# Nanobody design against a SnoaL-like protein

The target is a SnoaL-like domain-containing protein from Roseivivax marinus: MTEQEKLVRDFIDIVLIRENRAAAEDYFATDAQIVGLEGVAHSSRFEFLRFLSMIQSQFAFVRFEIMQAICDGTWVSLMGQLVVIERGSTRTSDERFQSSVRIEDGRIVEAHFFTDFINFFESMGRLPPRTLDRCLTGERLRFS

The starting nanobody, numbered sequentially along its chain: EVQLVESGGGLVQAGGSLRLSCVASGISFLSEKMAWYRQPPGNERDWVATIVGDRAVYADSVKGRFTVSRDNAKNTLYLQMNSLEPEDTATYYCWDNDRKIWGQGTLVTVSS

The two are predicted to dock like this:
Amino acid sequence: MTEQEKLVRDFIDIVLIRENRAAAEDYFATDAQIVGLEGVAHSSRFEFLRFLSMIQSQFAFVRFEIMQAICDGTWVSLMGQLVVIERGSTRTSDERFQSSVRIEDGRIVEAHFFTDFINFFESMGRLPPRTLDRCLTGERLRFS
Amino acid sequence: EVQLVESGGGLVQAGGSLRLSCVASGISFLSEKMAWYRQPPGNERDWVATIVGDRAVYADSVKGRFTVSRDNAKNTLYLQMNSLEPEDTATYYCWDNDRKIWGQGTLVTVSS
């Protein structure tokens, strides 16, 4: 295992799974750019951590099982399975989660995160069942 | 002062069972998210299981053999370990996720 892969694995465990956001600033470069969890716009490390705090107050991140790790130059790409439980309920999600992280001088300078938010929120009962299927068949969903 | 104290470790033959306890003091309730980790001799600490409320998730290596439970009235987290194997030999630690504190650990030794 490369040192870069270990850094990303440690970040996931300490910051995401064990929710130690206080340790998170040591992982990021000051001007790091983070993409994927709140839209297509780049986020600062502080905006990312604020978003993470909001999500983690509602959902417990229990386990990230890594299925593949690919390291090339300064990039680490991890594909894995993320298990999440909604706090105060029995609802659970088990989602494919992908991250691609660029590391320079032992710090994350760029990160990209992807997951299936539609399936996640369907699993958590916050979207109607079959939301993706209905959209794929041309239905325009609306909230009443 | 909040402290977690594990107990119930010891020497057991392969195929045997042990029940570990983690008692919290200095607080009125366990955190919603609690976990068990273990550290085999000479190795890094490995995740064993996490419980959120009453819902538990297990590492593949212990699934079907280990069960996590909690008794909130006693501020106690349990780990029931069945069908123990020599590879389960480790110091077992309780983790309170919301308070970010570890217990001191209890040693489990499984002999062949």
């Amino acid at each position: 295992m490369t040192e870069q892969e270990k850094l990303v694995r440690d970040f996931i465990d300490i910051v995401l799974i064990r929710e130690n956001r206080a340790a998170a600033e040591d992982y990021f470069a000051t001007d790091a750019q983070i993409v994927g969890l709140e839209g297509v716009a780049h986020s600062s490390r502080f905006e990312f951590l604020r978003f993470l705090s909001m999500i983690q107050s509602q959902f417990a991140f229990v386990r990230f099982e890594i299925m593949q790790a690919i390291c090339d130059g300064t990039w680490v790409s991890l594909m894995g399975q993320l298990v999440v439980i909604e706090r105060g309920s029995t609802r659970t999600s088990d989602e494919r989660f992908q991250s691609s992280v660029r590391i320079e001088d032992g710090r994350i300078v760029e990160a990209h995160f992807f997951t299936d938010f539609i399936n996640f929120f369907e699993s958590m009962g916050r979207l109607p069942p079959r939301t993706l299927d209905r959209c794929l068949t041309g239905e325009r969903l609306r909230f009443s | 002062e909040v402290q977690l104290v594990e107990s119930g470790g010891g020497l057991v033959q392969a195929g045997g069972s042990l029940r570990l306890s983690c008692v919290a003091s200095g607080i009125s309730f366990l955190s919603e998210k609690m976990a068990w980790y273990r550290q085999p001799p000479g190795n890094e600490r490995d995740w064993v299981a996490t419980i959120v409320g009453d819902r538990a998730v297990y590492a593949d290596s212990v699934k079907g053999r280990f069960t996590v439970s909690r008794d909130n009235a006693k501020n106690t987290l349990y780990l029931q370990m069945n069908s123990l194997e020599p590879e389960d030999t480790a110091t077992y630690y309780c983790w309170d996720n919301d308070r970010k504190i570890w217990g001191q650990g209890t040693l489990v030794t499984v002999s062949s």

All structures and binding effects here are predictions, and experiments might show otherwise.

## Round 1: What does E32->M/W95->Q/K100->R do?

Predicted affinity decreases sharply. No reliable pose emerges, so the cause is uncertain, but methionine cannot keep E32's salt bridge to target R87, and glutamine removes the ring lying against target R18.

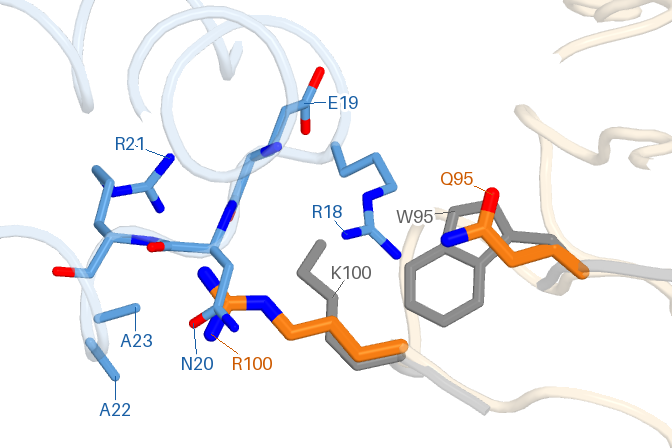
K100->R and W95->Q on the earlier pose near target R18, E19 and N20, with old side chains gray, new ones orange and target residues blue. The close-ups each come from a single predicted structure, whose polar contacts are dashed; the discussion ignores those that don't recur across predictions.

## Round 2: How does N97->G/K100->H fare?

It outperforms the start in silico and becomes the working design. G97 gives up a hydrogen bond to target E19, while H100 keeps one to the target's R18 backbone. Binder D98 gains a salt bridge to target R87, perhaps because glycine lets the CDR3 loop adjust.

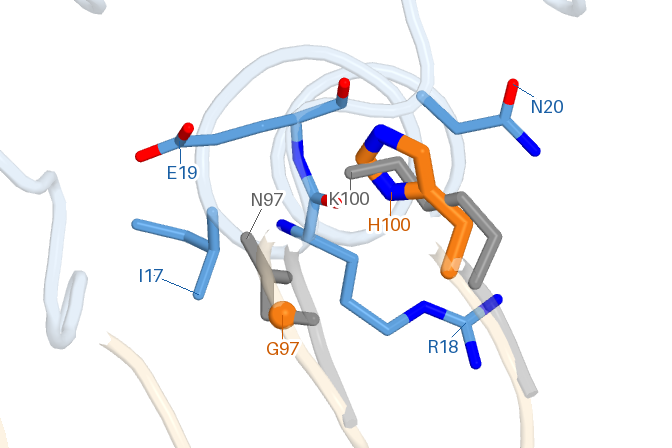
K100->H and N97->G beside target I17 through N20.

## Round 3: What about K33->V/H100->V?

The modelled interaction gets much weaker, with no trustworthy pose. K33 had hydrogen-bonded to the backbone of target I17 and F61 and paired with target E19. Valine's nonpolar side chain can replace neither these links nor H100's hydrogen bond.

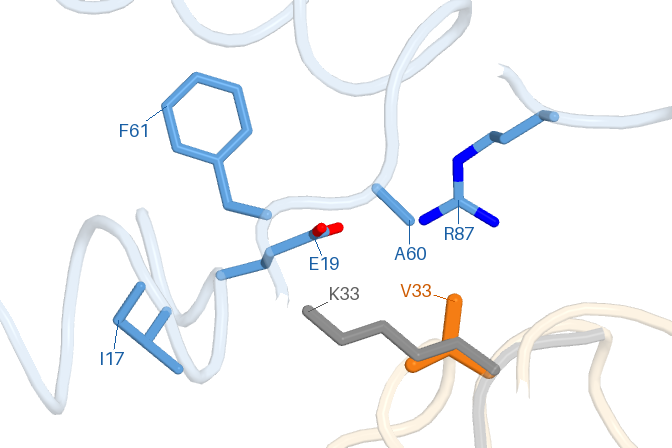
K33->V on the earlier pose near target I17, E19 and F61.

## Round 4: What follows from R55->H/D98->G?

The pair is computed to be strongly unfavorable. H55 preserves arginine's contacts with target I85 and T92, whereas G98 loses the salt bridge to target R87, making that the likelier cause.

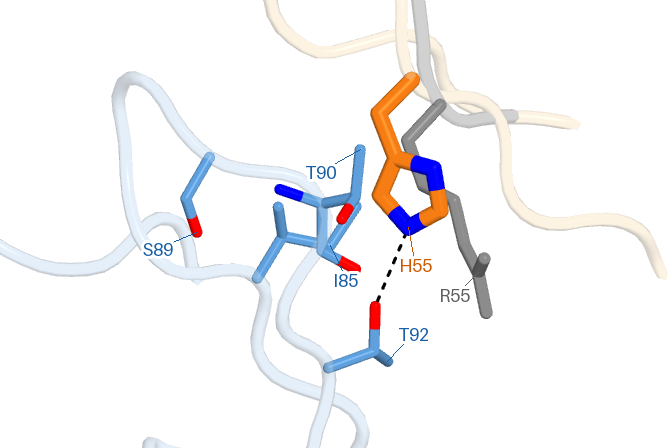
R55->H beside target I85 and T92.

## Round 5: How does K33->R/G97->S/D98->L compare?

It falls far short in silico and cannot be placed reliably. Leucine cannot bridge to target R87, and arginine, though still positive, may not fit lysine's site against the target backbone.

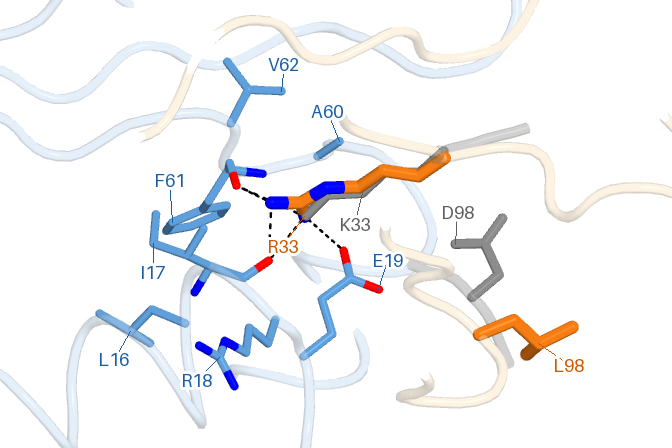
K33->R and D98->L near target I17, E19 and F61.

## Round 6: What happens with E32->D/R55->E/G97->I?

Predicted affinity decreases, and the pose shifts. The shorter D32 still pairs with target R87 but loses the hydrogen bond to target G88. E55 leaves target I85 and T92 for S89 and T90. I97 meets target I17 and R18, while binder D98 loses its salt bridge.

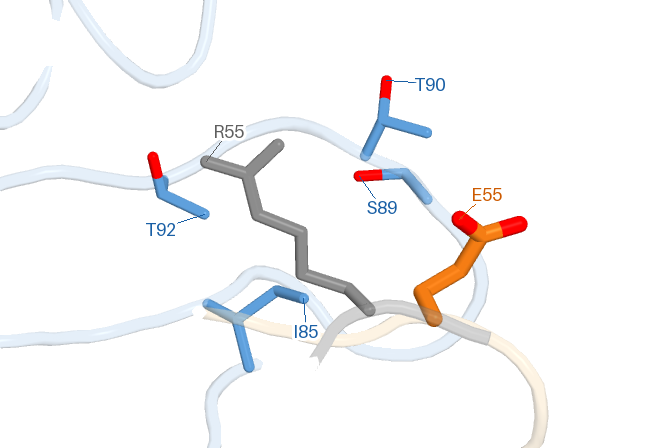
R55->E among target I85, S89, T90 and T92.

## Round 7: What does V52->I/V57->P/D98->G do?

It is predicted to diminish binding greatly, and the pose is uncertain. The valines had touched target A60, I85 and V62. A larger isoleucine or rigid proline may disturb that hydrophobic fit, and D98's charge is again missing.

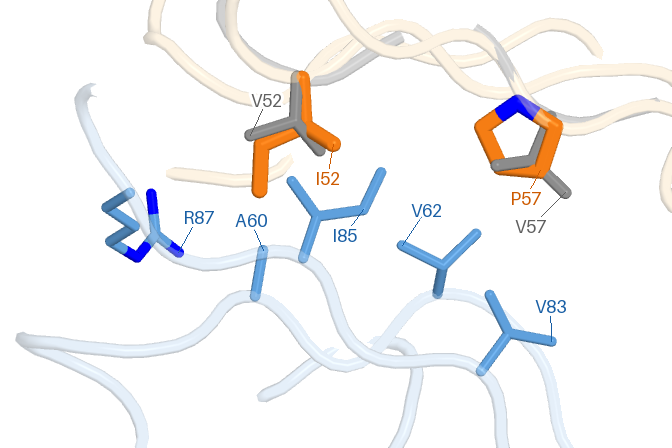
V52->I and V57->P on the earlier pose near target A60, V62 and I85.

## Round 8: How about R55->H/V57->F/W95->F?

The modelled interaction gets stronger, making this the working design. Where V57 reached only target V62, F57 also covers V83, I85 and T92. H55 stays against target I85 but lacks the T92 hydrogen bond, F95 stays against target R18, and binder H100 gains contact with target N20. Covering the largely hydrophobic strand surface plausibly helps, though this round does not isolate F57.

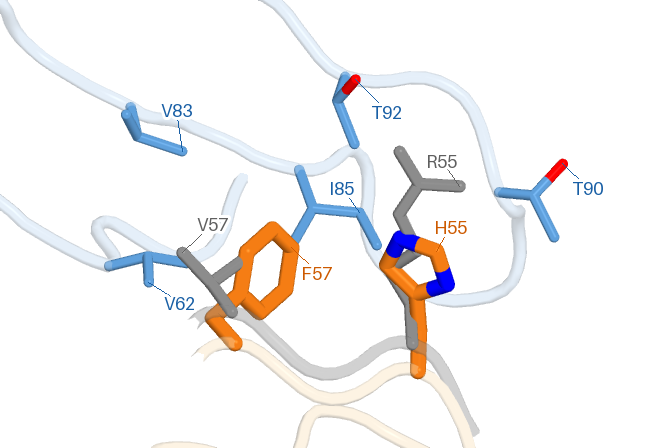
V57->F and R55->H beside target V62, V83, I85 and T92.

## Round 9: What does H55->D do alone?

Predicted affinity drops steeply, leaving no dependable pose. A short, charged aspartate is probably a poor substitute for the ring against the target's nonpolar I85.

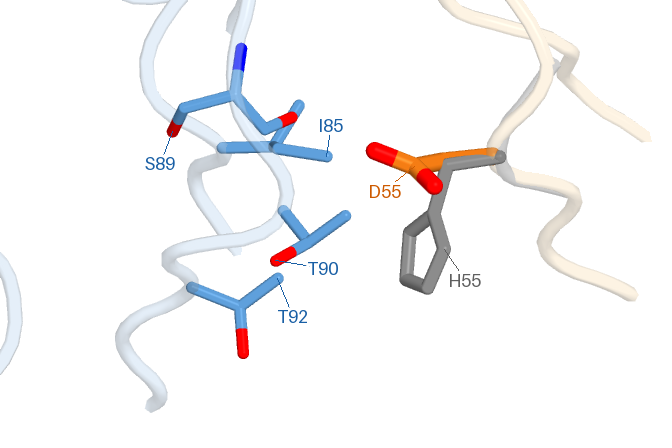
H55->D on the earlier pose near target I85 and T92.

## Round 10: How does K33->R/F95->L/G97->S fare?

It underperforms heavily in silico, with its placement unresolved. Leucine removes the aromatic face beside target R18, but the other two changes also appeared in round 5 and may contribute.

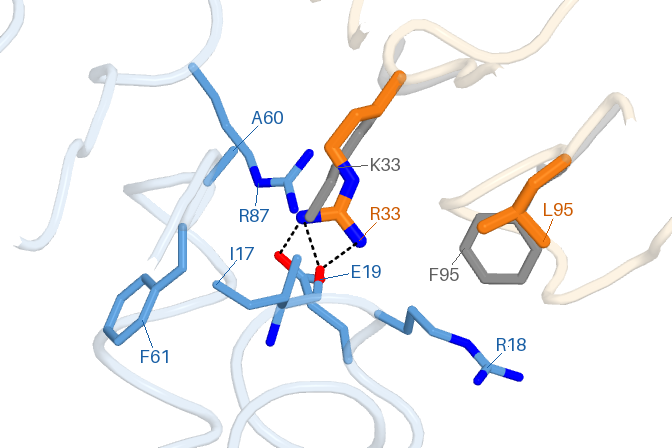
K33->R and F95->L near target I17, R18, E19 and F61.

## Round 11: What comes of G97->D/D98->I?

The pair is computed to be highly unfavorable and yields no convincing pose. Moving the acid back one position may sacrifice the bridge to target R87 while leaving a negative charge near target E19.

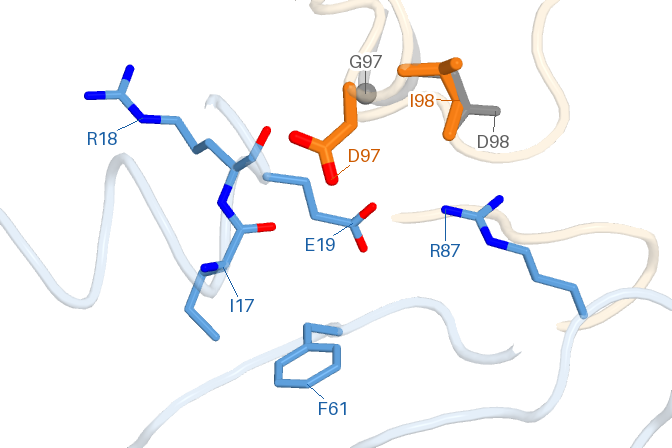
D98->I and G97->D on the earlier pose near target R18, E19 and R87.

## Round 12: What does F95->Y do alone?

It is predicted to boost binding and joins the working design. The ring still rests against target R18, and tyrosine, with its added hydroxyl, hydrogen-bonds to that residue's backbone, a likely source of the gain. Binder K33 also settles against target E19, and binder D60 forms a salt bridge with target R63.

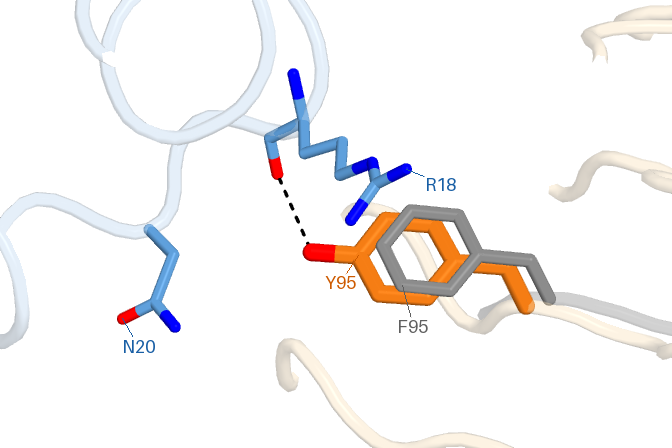
F95->Y beside target R18 and N20.

## Round 13: And H55->Y?

The modelled interaction becomes far weaker. Without a reliable pose the contacts cannot say why, though tyrosine may be too bulky for histidine's place beside target I85.

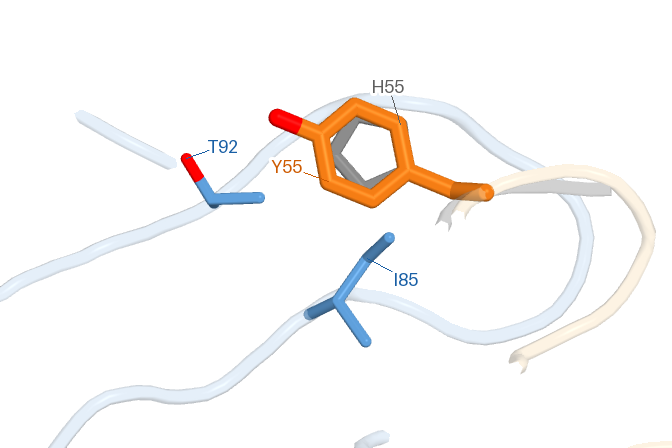
H55->Y on the earlier pose near target I85 and T92.

## Round 14: What happens with H55->D/F57->V?

Predicted affinity decreases greatly. D55 only grazes target I85 and T90, and V57 keeps target V62 while losing V83, I85 and T92. Thinner coverage of the strands probably explains the decline.

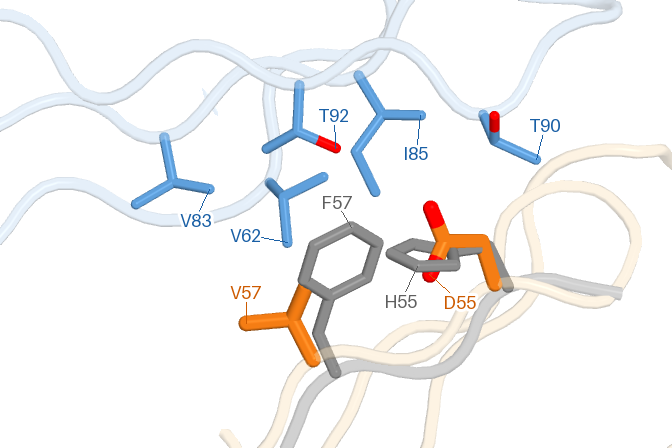
F57->V and H55->D beside target V62, V83, I85 and T92.

## Round 15: How does G97->L/H100->K compare?

It underperforms by a wide margin in silico, with no settled pose. H100 had contacted target E19 and N20, but so did lysine in the starting design, so crowding by leucine at 97 is a reasonable suspect.

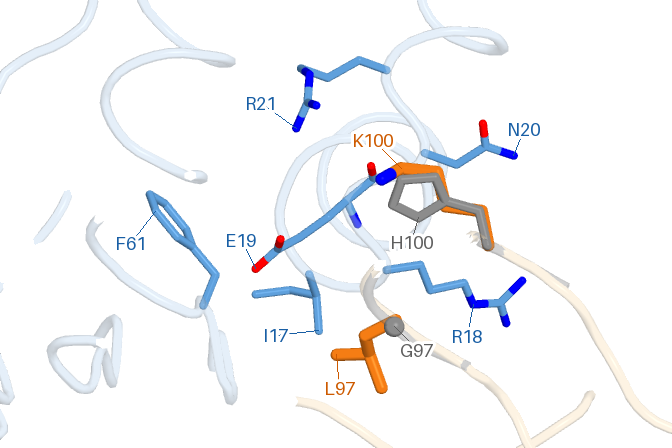
H100->K and G97->L on the earlier pose near target R18, E19 and N20.

## Round 16: What about K33->V/F57->V?

This is predicted to diminish binding severely, and the nanobody sits differently. Position 33 abandons target I17, E19 and F61 for T90 and T92, while 57 moves to target A60. Together, the original side chains seem to hold the orientation.

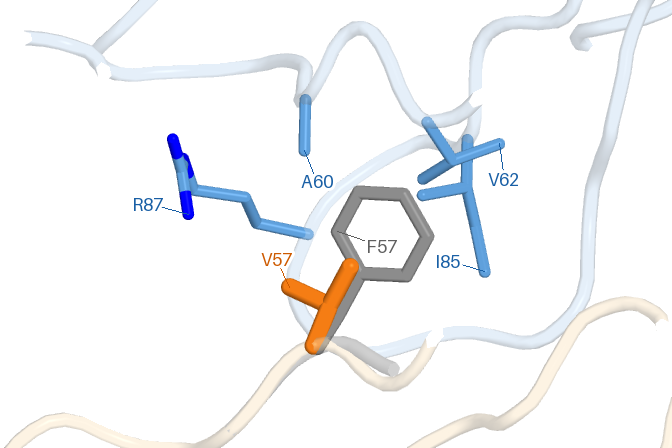
F57->V near target A60, V62 and I85, with the old binder laid onto the new pose.

## Round 17: What does E32->R/F57->Y/G97->N do?

The combination is computed to be very unfavorable and gives no credible pose. Arginine may repel target R87, tyrosine brings a hydroxyl to a mostly nonpolar patch, and asparagine removes glycine's flexibility. Their effects cannot be separated.

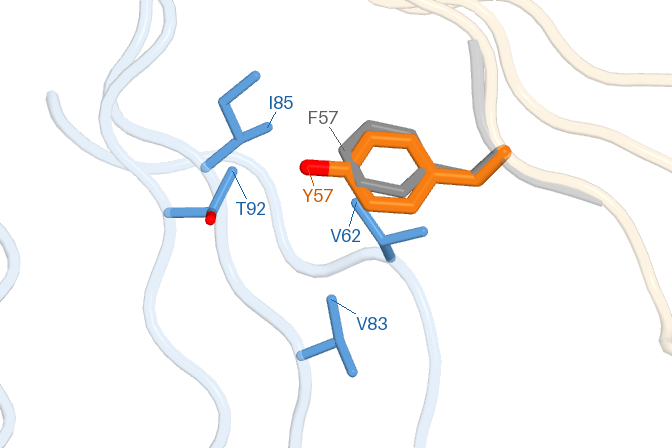
F57->Y on the earlier pose near target V62, V83, I85 and T92.

## Which design comes out best?

The working design from round 12 far outperforms the start in silico, with a confidently modelled interface. It carries R55->H/V57->F/W95->Y/N97->G/K100->H: EVQLVESGGGLVQAGGSLRLSCVASGISFLSEKMAWYRQPPGNERDWVATIVGDHAFYADSVKGRFTVSRDNAKNTLYLQMNSLEPEDTATYYCYDGDRHIWGQGTLVTVSS

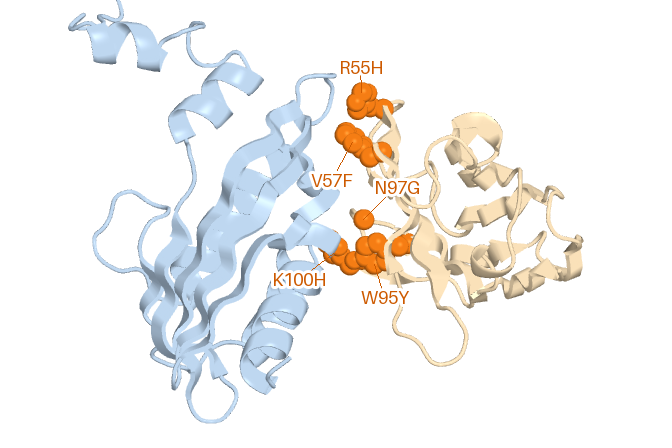
The final complex, with the target pale blue, the binder pale orange and side chains that differ from the start as orange spheres.

## What does this target want from a binder?

The predictions favor hydrophobic coverage of the target's strands by CDR2: F57 across target V62, V83, I85 and T92, V52 against A60 and I85, and a compact H55 beside I85.

Around target I17 to N20, they favor side chains that hydrogen-bond to the backbone. Binder K33 does so while pairing with target E19, Y95 while laying its ring against R18, and H100 while touching E19 and N20. Binder acids E32 and D98 engage target R87, with G97 possibly giving the loop room.

The clearest things to avoid are aspartate and tyrosine at binder position 55, each computed to be strongly unfavorable alone. Replacing E32, K33 or D98, enlarging G97 or shrinking F57 also accompanies weaker predicted binding, though only ever in combination with other changes.